# Reading a nanobody's interface with the protease Prp

The surface that this nanobody covers is a largely helical face of Prp, a ribosomal processing cysteine protease from Clostridia. Loops and strands border the helices, and nonpolar side chains lie among polar and acidic ones.

Target sequence: MIKISIKKNANGAYRGFRVFGHAGFDDYGRDIVCASVSVLVINTINSIEHFTKDSFDLVSDEDQGLIELNFKNNLISDKTTLLLDSLVLGLQGIEENYENEYIKLILEEV

Starting nanobody: EVQLVESGGGLVQAGGSLRLSCVASGINISTAMMAWYRQPPGNERDWVATIYQRFTFRADSVKGRFTVSRDNAKNTLYLQMNSLEPEDTATYYCWDIFNGIWGQGTLVTVSS

Co-folded model of the target and the binder:
């Protein structure tokens, strides 16, 4: 089970995200799901770095399959918001195809 | 054409170390999602570790002992294996996840 928490404040502005449980590459259908989630998440991180000046902390743990991004500033750019909207759209599509057996997307208020 | 060639396998005593190499051709390893799998004798292939860009993922069974890495200039994937145990005896394969291509494998035998 890959758990993805999308963090928003009370106004609906993104604060970050956490991906946990990538270590499921060896299950029969999970290799494809893990690869798909990894591409979407990592491309989003790279895109925020390449196309915006928004500051964030990035934490990863290869044994837990953890990737966590937290924005440092309260205000994030419109570009970053679009990139995170795009990430959520892609993750929702994966979740729909696997009926929450391999991936669970959680909206978290912070 | 995509080819993956593993090397570095052999016989090693328990507690020892080995470094496996997988030389890739026909792909750019810097943008590929590459993995190591292993097949113990008489068993199915098990996932060991995956590397994609700056991130790596590792199976619980090799936690703290194995490290996946790559050298983009040499187009080569590595698996550093430390503190080897007899249970690590297997044929080790590199795997290109995006293209669905396996190498031919390299045998690692860990004696007790």
């Amino acid at each position: 089970m890959i758990k993805i928490s999308i963090k928003k404040n009370a106004n609906g502005a993104y604060r970050g995200f956490r991906v946990f449980g990538h270590a499921g590459f060896d299950d029969y259908g999970r290799d494809i799901v893990c690869a798909s989630v990894s591409v979407l998440v990592i491309n989003t991180i790279n895109s925020i770095e390449h196309f915006t000046k928004d500051s964030f902390d990035l934490v990863s743990d290869e044994d837990q399959g953890l990737i966590e991004l937290n924005f440092k500033n309260n205000l994030i750019s419109d570009k970053t918001t679009l990139l995170l909207d795009s990430l959520v759209l892609g993750l929702q599509g994966i979740e729909e195809n696997y009926e929450n057996e391999y991936i669970k997307l959680i909206l978290e208020e912070v | 054409e995509v080819q993956l060639v593993e090397s570095g396998g052999g016989l090693v005593q328990a507690g020892g170390s080995l470094r496996l190499s997988c030389v890739a051709s026909g792909i750019n390893i810097s943008t590929a999602m590459m993995a190591w799998y292993r097949q113990p004798p008489g068993n199915e292939r098990d996932w060991v570790a995956t590397i994609y860009q700056r991130f790596t993922f590792r199976a619980d069974s090799v936690k703290g002992r194995f490290t996946v890495s790559r050298d983009n200039a040499k187009n080569t994937l590595y698996l550093q294996m430390n503190s080897l145990e007899p249970e690590d005896t297997a044929t080790y394969y590199c795997w290109d996840i995006f293209n669905g291509i396996w190498g031919q494998g390299t045998l690692v035998t860990v004696s007790s």

Residues are numbered sequentially along each chain, not by an antibody numbering scheme. All structures and outcomes here are computed rather than measured, with shifts in binding reflecting how a structure prediction model rates each variant's interface. Every variant is built on the best design so far, the incumbent, and compared with it.

## Asn28→Asp and Phe57→Trp

Problem: What happens when the binder takes Asn28→Asp in CDR1 and Phe57→Trp in CDR2?

Solution: The modelled interaction gets stronger, and this variant becomes the incumbent. Phe57 lies against the target's His22, Phe25, Gly65 and Ile67. Tryptophan keeps His22 and Phe25 but trades the others for Ser38 and Ile42, so its larger ring may bridge better from loop to helix. Binder position 28 has no consistent contact either way, which makes Trp57 the likelier cause, though the changes are not tested separately.

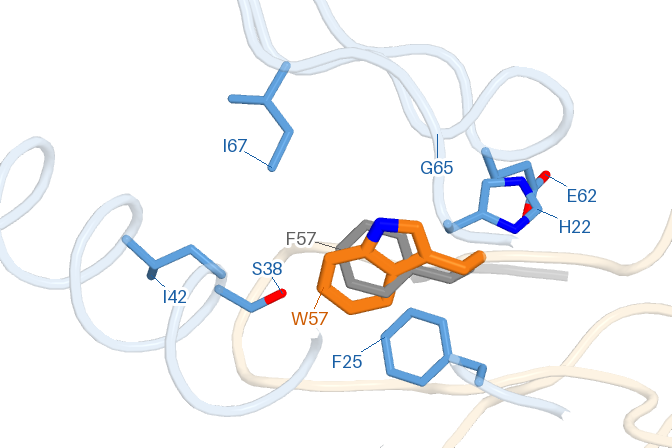
Phe57→Trp, with the old side chain in gray, the new one in orange and target residues, including His22, Phe25, Ser38 and Ile42, in blue. Dashes in these pictures mark polar contacts in a single prediction; the text counts only contacts that most of the models share.

## Thr50→Val and Arg58→Tyr

Problem: How does the binder fare with Thr50→Val and Arg58→Tyr, both in CDR2?

Solution: The predicted interaction becomes far weaker, so neither change is kept. In the incumbent, Thr50 rests on the target's Phe25, while Arg58 forms salt bridges with the target's Glu62 and Asp63 and a backbone hydrogen bond with Glu62. The model cannot place the variant reliably, leaving no new contacts to read. Losing the positive charge is a plausible cause, but valine may contribute.

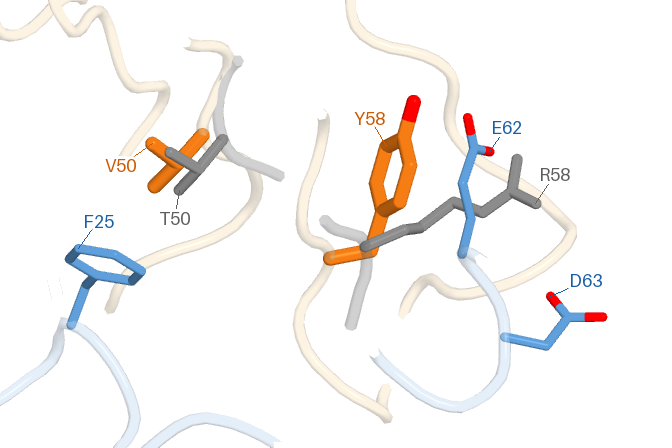
Thr50→Val and Arg58→Tyr, shown with the target's Phe25, Glu62 and Asp63.

## Thr50→Arg and Arg54→Gln

Problem: Within CDR2, what comes of pairing Thr50→Arg with Arg54→Gln?

Solution: The modelled interaction weakens, and the incumbent stays. Arg50 gives up threonine's contact with the target's Phe25 and only grazes Cys34 and Ser38. Gln54 retains a hydrogen bond to the target's Asn46 but loses the salt bridge to Glu49 and the contact with Leu58. The binder's Tyr37 and Gln53 also lose hydrogen bonds. Both the missing charge pair and a bulky residue at 50 could be responsible.

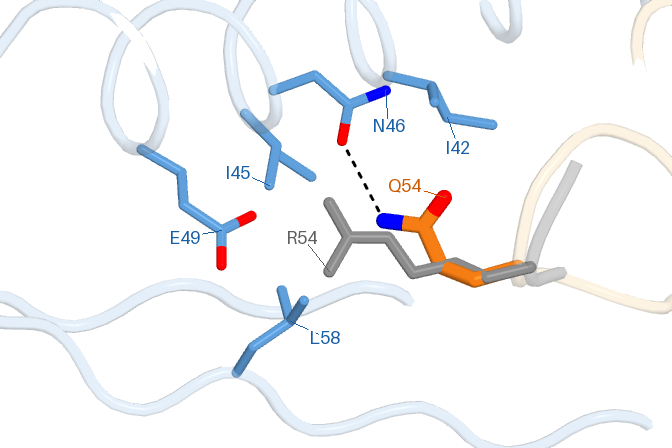
Arg54→Gln, shown with the target's Asn46, Glu49 and Leu58.

## Gln53→Asp

Problem: What is the effect of Gln53→Asp alone, in CDR2?

Solution: A stronger modelled interaction results, and Asp53 joins the incumbent. Like glutamine, it hydrogen-bonds to the target's Asn46, and it also settles against Ile42. The shorter side chain may fit more closely along this helix. No salt bridge appears, so the contacts suggest no particular role for its charge.

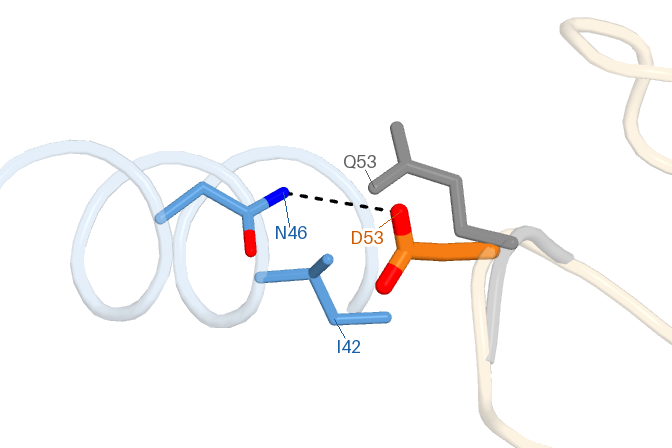
Gln53→Asp, shown with the target's Ile42 and Asn46.

## Met33→Phe and Thr50→Ala

Problem: What follows from Met33→Phe in CDR1 together with Thr50→Ala in CDR2?

Solution: The modelled interaction strengthens, and both changes are carried forward. Met33 touches the target's Phe25 and Ala35, whereas phenylalanine also reaches Ser38 and Val39. Ala50 only brushes the target's Phe25, but its small size may leave room for the new ring. Elsewhere, the binder's Tyr37 gains contact with the target's Tyr28, and its Ile97 with Asp31 and Ile32. The pair seems to seat the binder more snugly, though this variant cannot divide the credit.

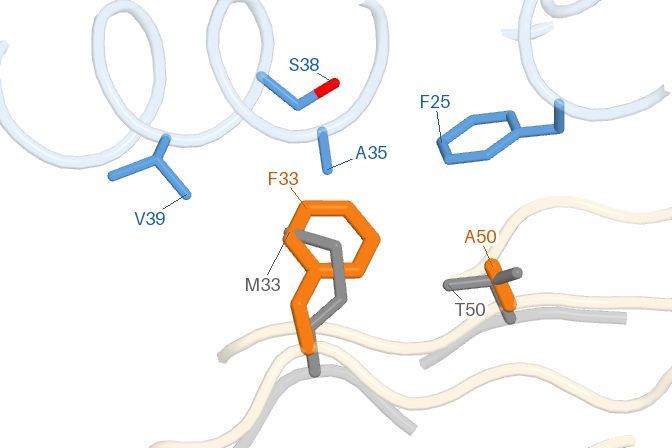
Met33→Phe and Thr50→Ala, shown with the target's Phe25, Ala35, Ser38 and Val39.

## Phe33→Leu and Arg58→Ser

Problem: How does Phe33→Leu in CDR1, combined with Arg58→Ser in CDR2, compare with the incumbent?

Solution: The predicted interaction is much weaker, and the pair is dropped. No dependable placement emerges for this variant. It removes both the ring lying across the target's Phe25 and neighbouring helix and the charge that pairs with Glu62 and Asp63, so either loss could matter.

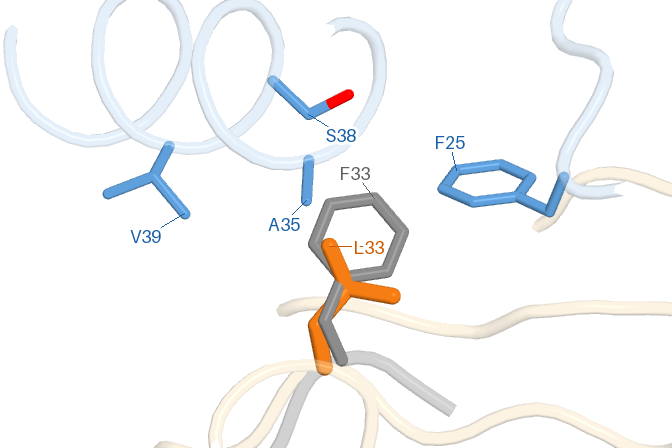
Phe33→Leu, shown with the target's Phe25, Ala35, Ser38 and Val39.

## Ile97→Phe and Phe98→Leu

Problem: In CDR3, what do Ile97→Phe and Phe98→Leu do together?

Solution: They weaken the modelled interaction, and the incumbent stands. Ile97 touches the target's Phe25, Asp31, Ile32 and Ala35, and phenylalanine keeps all but Ile32. Phe98 covers the target's Ile32, Ala35 and Val39, whereas leucine makes no lasting contact. Moving the ring along the loop apparently leaves this nonpolar patch less well covered.

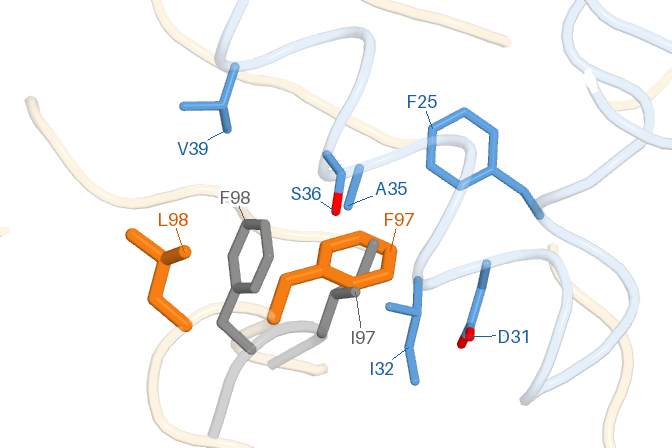
Ile97→Phe and Phe98→Leu, shown with the target's Phe25, Asp31, Ile32, Ala35 and Val39.

## Phe33→Met and Asp53→Gln

Problem: What if Phe33→Met in CDR1 and Asp53→Gln in CDR2 restore the starting residues there?

Solution: The modelled interaction gets far weaker, so Phe33 and Asp53 remain. Methionine keeps the target's Phe25 and Ala35 but misses Ser38 and Val39. Gln53 loses the target's Ile42 while hydrogen-bonding to Asn46, a bond that Asp53 no longer holds steadily in the incumbent. The binder's Tyr37 also lets go of the target's Tyr28 and Asp31. Ala50 is still present, so it evidently cannot sustain the earlier gains by itself.

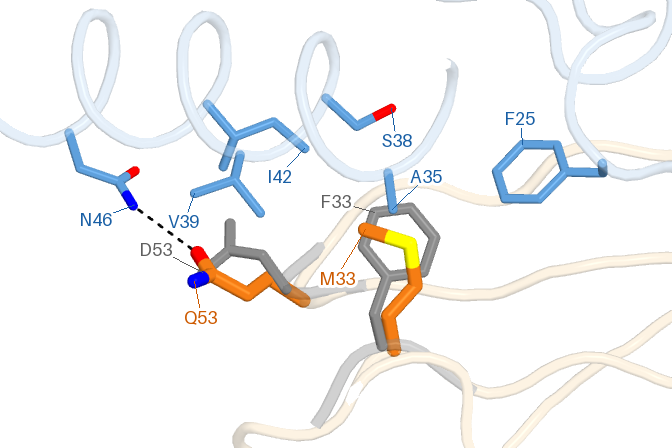
Phe33→Met and Asp53→Gln, shown with the target's Phe25, Ser38, Val39, Ile42 and Asn46.

## Phe33→Leu

Problem: What does Phe33→Leu in CDR1 do on its own?

Solution: This change alone makes the modelled interaction far weaker, and it is discarded. Leucine reaches only the target's Ala35, losing Phe25, Ser38 and Val39, and the binder's Phe98 slips off the target's Ile32. Being nonpolar is apparently not enough here: the site seems to need the breadth of a flat ring.

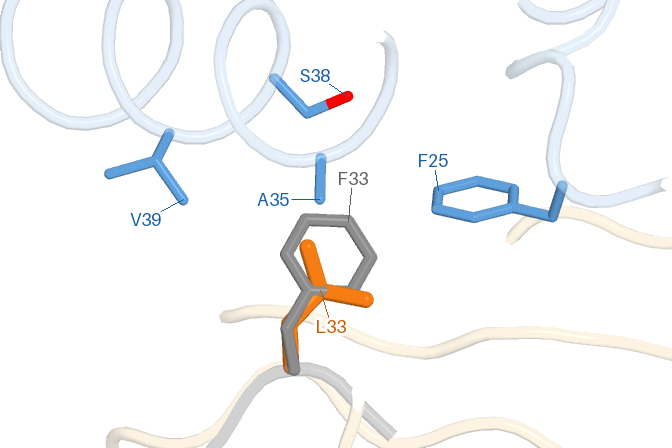
Phe33→Leu, shown with the target's Phe25, Ala35, Ser38 and Val39.

## Phe98→Gly

Problem: How does the design respond to Phe98→Gly in CDR3?

Solution: The modelled interaction gets weaker, and Phe98 stays. Glycine has no side chain to cover the target's Ile32, Ala35 and Val39, and no other contact shifts. The cost probably comes from uncovering that patch, perhaps with added flexibility in the loop.

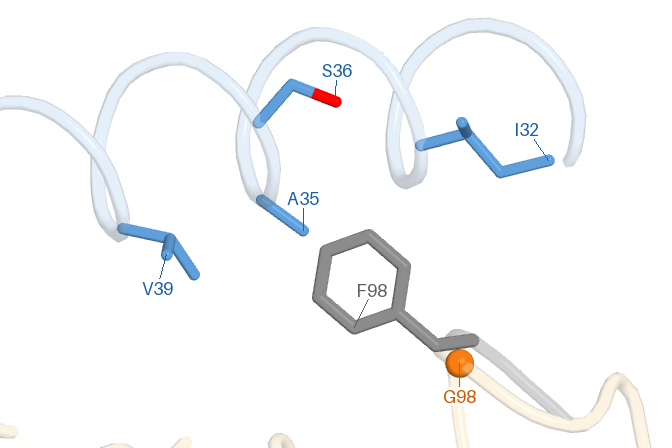
Phe98→Gly, shown with the target's Ile32, Ala35 and Val39.

## Arg58→Thr

Problem: What is the result of Arg58→Thr alone, in CDR2?

Solution: The result is a weaker modelled interaction, and arginine is retained. Threonine preserves the backbone hydrogen bond with the target's Glu62 and adds a backbone-mediated one to His22, but the salt bridges to Glu62 and Asp63 vanish. Since the backbone pairing survives, the loss points to arginine's long, positive side chain.

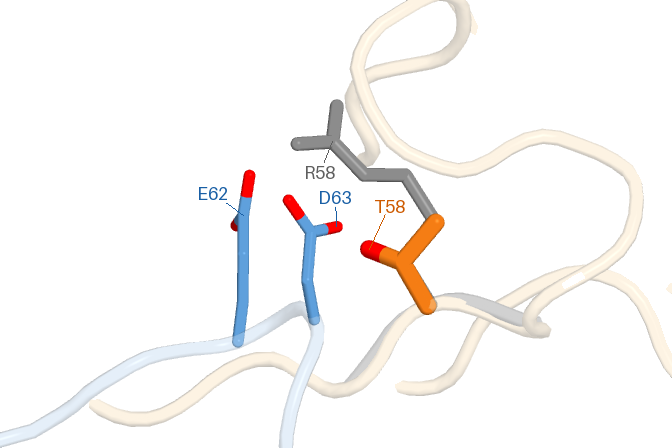
Arg58→Thr, shown with the target's Glu62 and Asp63.

## Ile97→Phe

Problem: With the rest of CDR3 untouched, what does Ile97→Phe do?

Solution: The predicted interaction weakens, leaving the incumbent in place. The ring still meets the target's Phe25, Asp31 and Ala35, but not Ile32. The binder's Phe98 also loses the target's Ile32, its Trp95 loses a hydrogen bond to Asp31, and its Tyr37 loses Tyr28. The extra bulk may push these neighbours out of position.

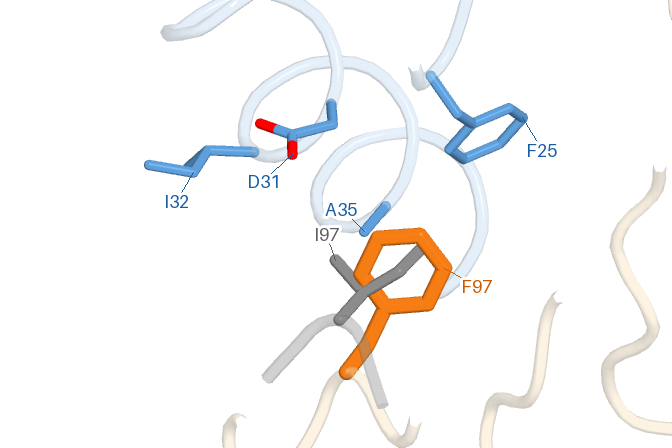
Ile97→Phe, shown with the target's Phe25, Asp31, Ile32 and Ala35.

## Phe55→Tyr and Arg58→Glu

Problem: Where do Phe55→Tyr and Arg58→Glu, both in CDR2, take the design?

Solution: The modelled interaction becomes much weaker, and both are rejected. The variant's position on the target is uncertain, so the explanation rests on the incumbent. Glu58 would face the target's Glu62 and Asp63, probably turning attraction into repulsion. Tyrosine would add a hydroxyl where Phe55 nestles among the target's Ile42, Ser60 and Ile67, but its own effect is unknown.

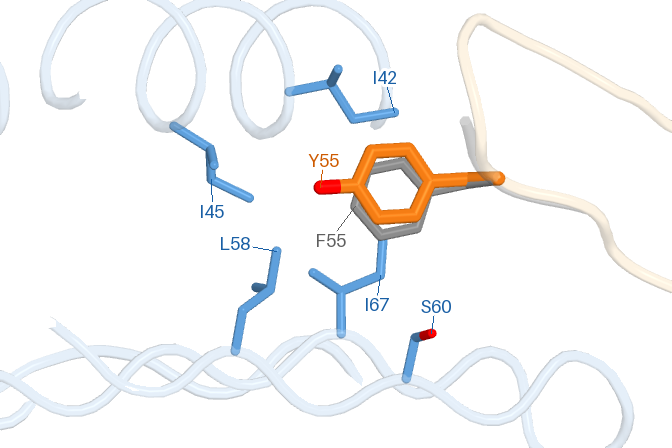
Phe55→Tyr, with the variant laid onto the incumbent's pose, shown with the target's Ile42, Ser60 and Ile67.

## Ile97→Glu and Phe98→Tyr

Problem: What happens when CDR3 carries Ile97→Glu and Phe98→Tyr?

Solution: A far weaker modelled interaction follows, and the incumbent holds. Glu97 loses the target's Phe25 and Ile32 and brings a negative charge close to Asp31, whose hydrogen bond with the binder's Trp95 disappears. Tyr98 hydrogen-bonds to the backbone of the target's Ala35 and keeps Val39, but leaves Ile32. Charge repulsion and poorer nonpolar coverage are both likely contributors.

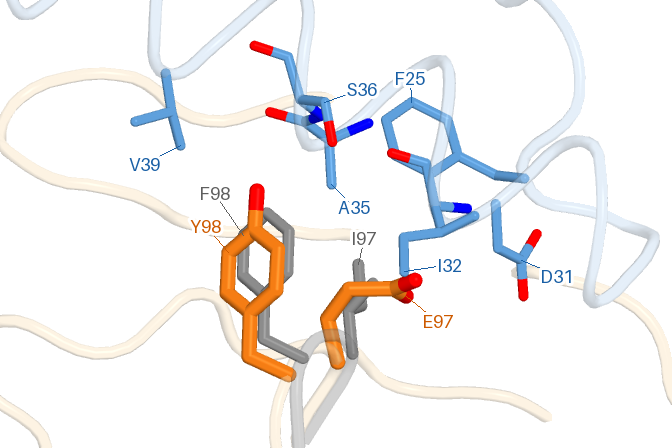
Ile97→Glu and Phe98→Tyr, shown with the target's Asp31, Ile32, Ala35 and Val39.

## Phe33→Tyr and Tyr52→Arg

Problem: How do Phe33→Tyr in CDR1 and Tyr52→Arg in CDR2 affect the design?

Solution: Together they weaken the modelled interaction greatly, and neither is adopted. Tyr33 keeps the target's Phe25, Ala35 and Ser38 and gains a hydrogen bond to Ser38, but loses Val39. Tyr52 covers the target's Val39 and Ile42, while arginine touches only Ile42. Both positions thus abandon Val39, suggesting that the added polar groups suit this nonpolar stretch poorly, though the blame cannot be split.

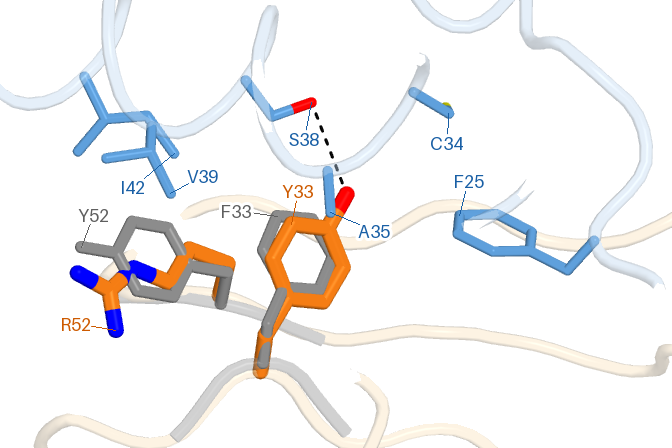
Phe33→Tyr and Tyr52→Arg, shown with the target's Phe25, Ser38, Val39 and Ile42.

## Thr56→Leu and Arg58→Lys

Problem: What comes of Thr56→Leu with Arg58→Lys in CDR2?

Solution: The modelled interaction is weaker, so the incumbent is unchanged. Leucine touches the target's Glu62 but cannot replace threonine's hydrogen bond to it. Lysine keeps the salt bridge to the target's Glu62, yet loses the one to Asp63 along with the backbone bond. Arginine's broad charged group may span the acidic pair better, although Leu56 could also explain the decline.

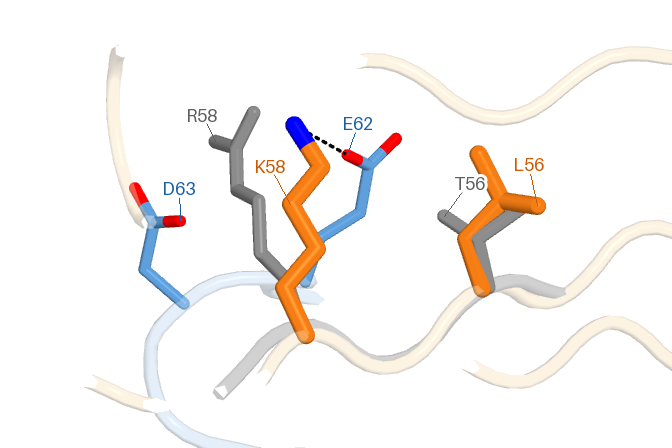
Thr56→Leu and Arg58→Lys, shown with the target's Glu62 and Asp63.

## The resulting design

The best design overall carries Asn28→Asp, Met33→Phe, Thr50→Ala, Gln53→Asp and Phe57→Trp. Its modelled interaction is far stronger than that of the starting nanobody, and its interface is predicted with confidence.

Final sequence: EVQLVESGGGLVQAGGSLRLSCVASGIDISTAFMAWYRQPPGNERDWVAAIYDRFTWRADSVKGRFTVSRDNAKNTLYLQMNSLEPEDTATYYCWDIFNGIWGQGTLVTVSS

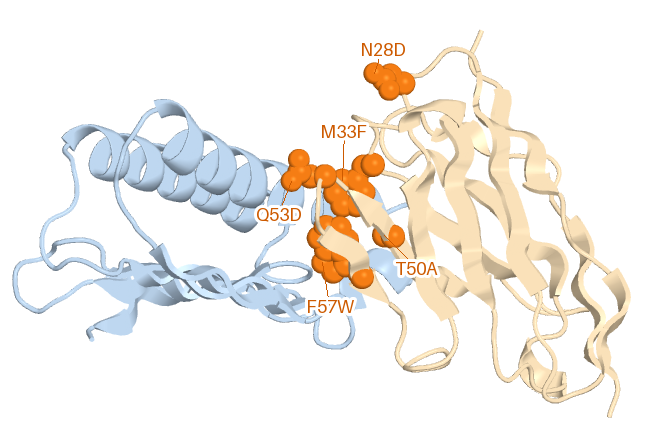
The whole final complex, with the target in pale blue, the binder in pale orange and side chains that differ from the start as orange spheres.

## What Prp wants from a binder

The predictions favor close nonpolar coverage of the target's Phe25, Ile32, Ala35, Val39 and Ile42. On the binder, this calls for phenylalanine at 33 and 98 and a compact, branched isoleucine at 97. Tyr52, Phe55 and Trp57 extend the aromatic cover, and a small alanine at 50 accompanies Phe33, although none of these is tested alone. At binder position 53, aspartate does better than glutamine.

Around that core, the predictions favor partners for the target's acids. The binder's Arg58 pairs with Glu62 and Asp63, and its Arg54 with Glu49, while its Thr56 hydrogen-bonds to Glu62 and its Tyr37 and Trp95 to Asp31.

The clearest things to avoid, each predicted to weaken binding on its own, are leucine at binder position 33, phenylalanine at 97, glycine at 98 and threonine at 58. Paired changes also warn against placing acids opposite the target's acids, or trading coverage of its Val39 for polar groups.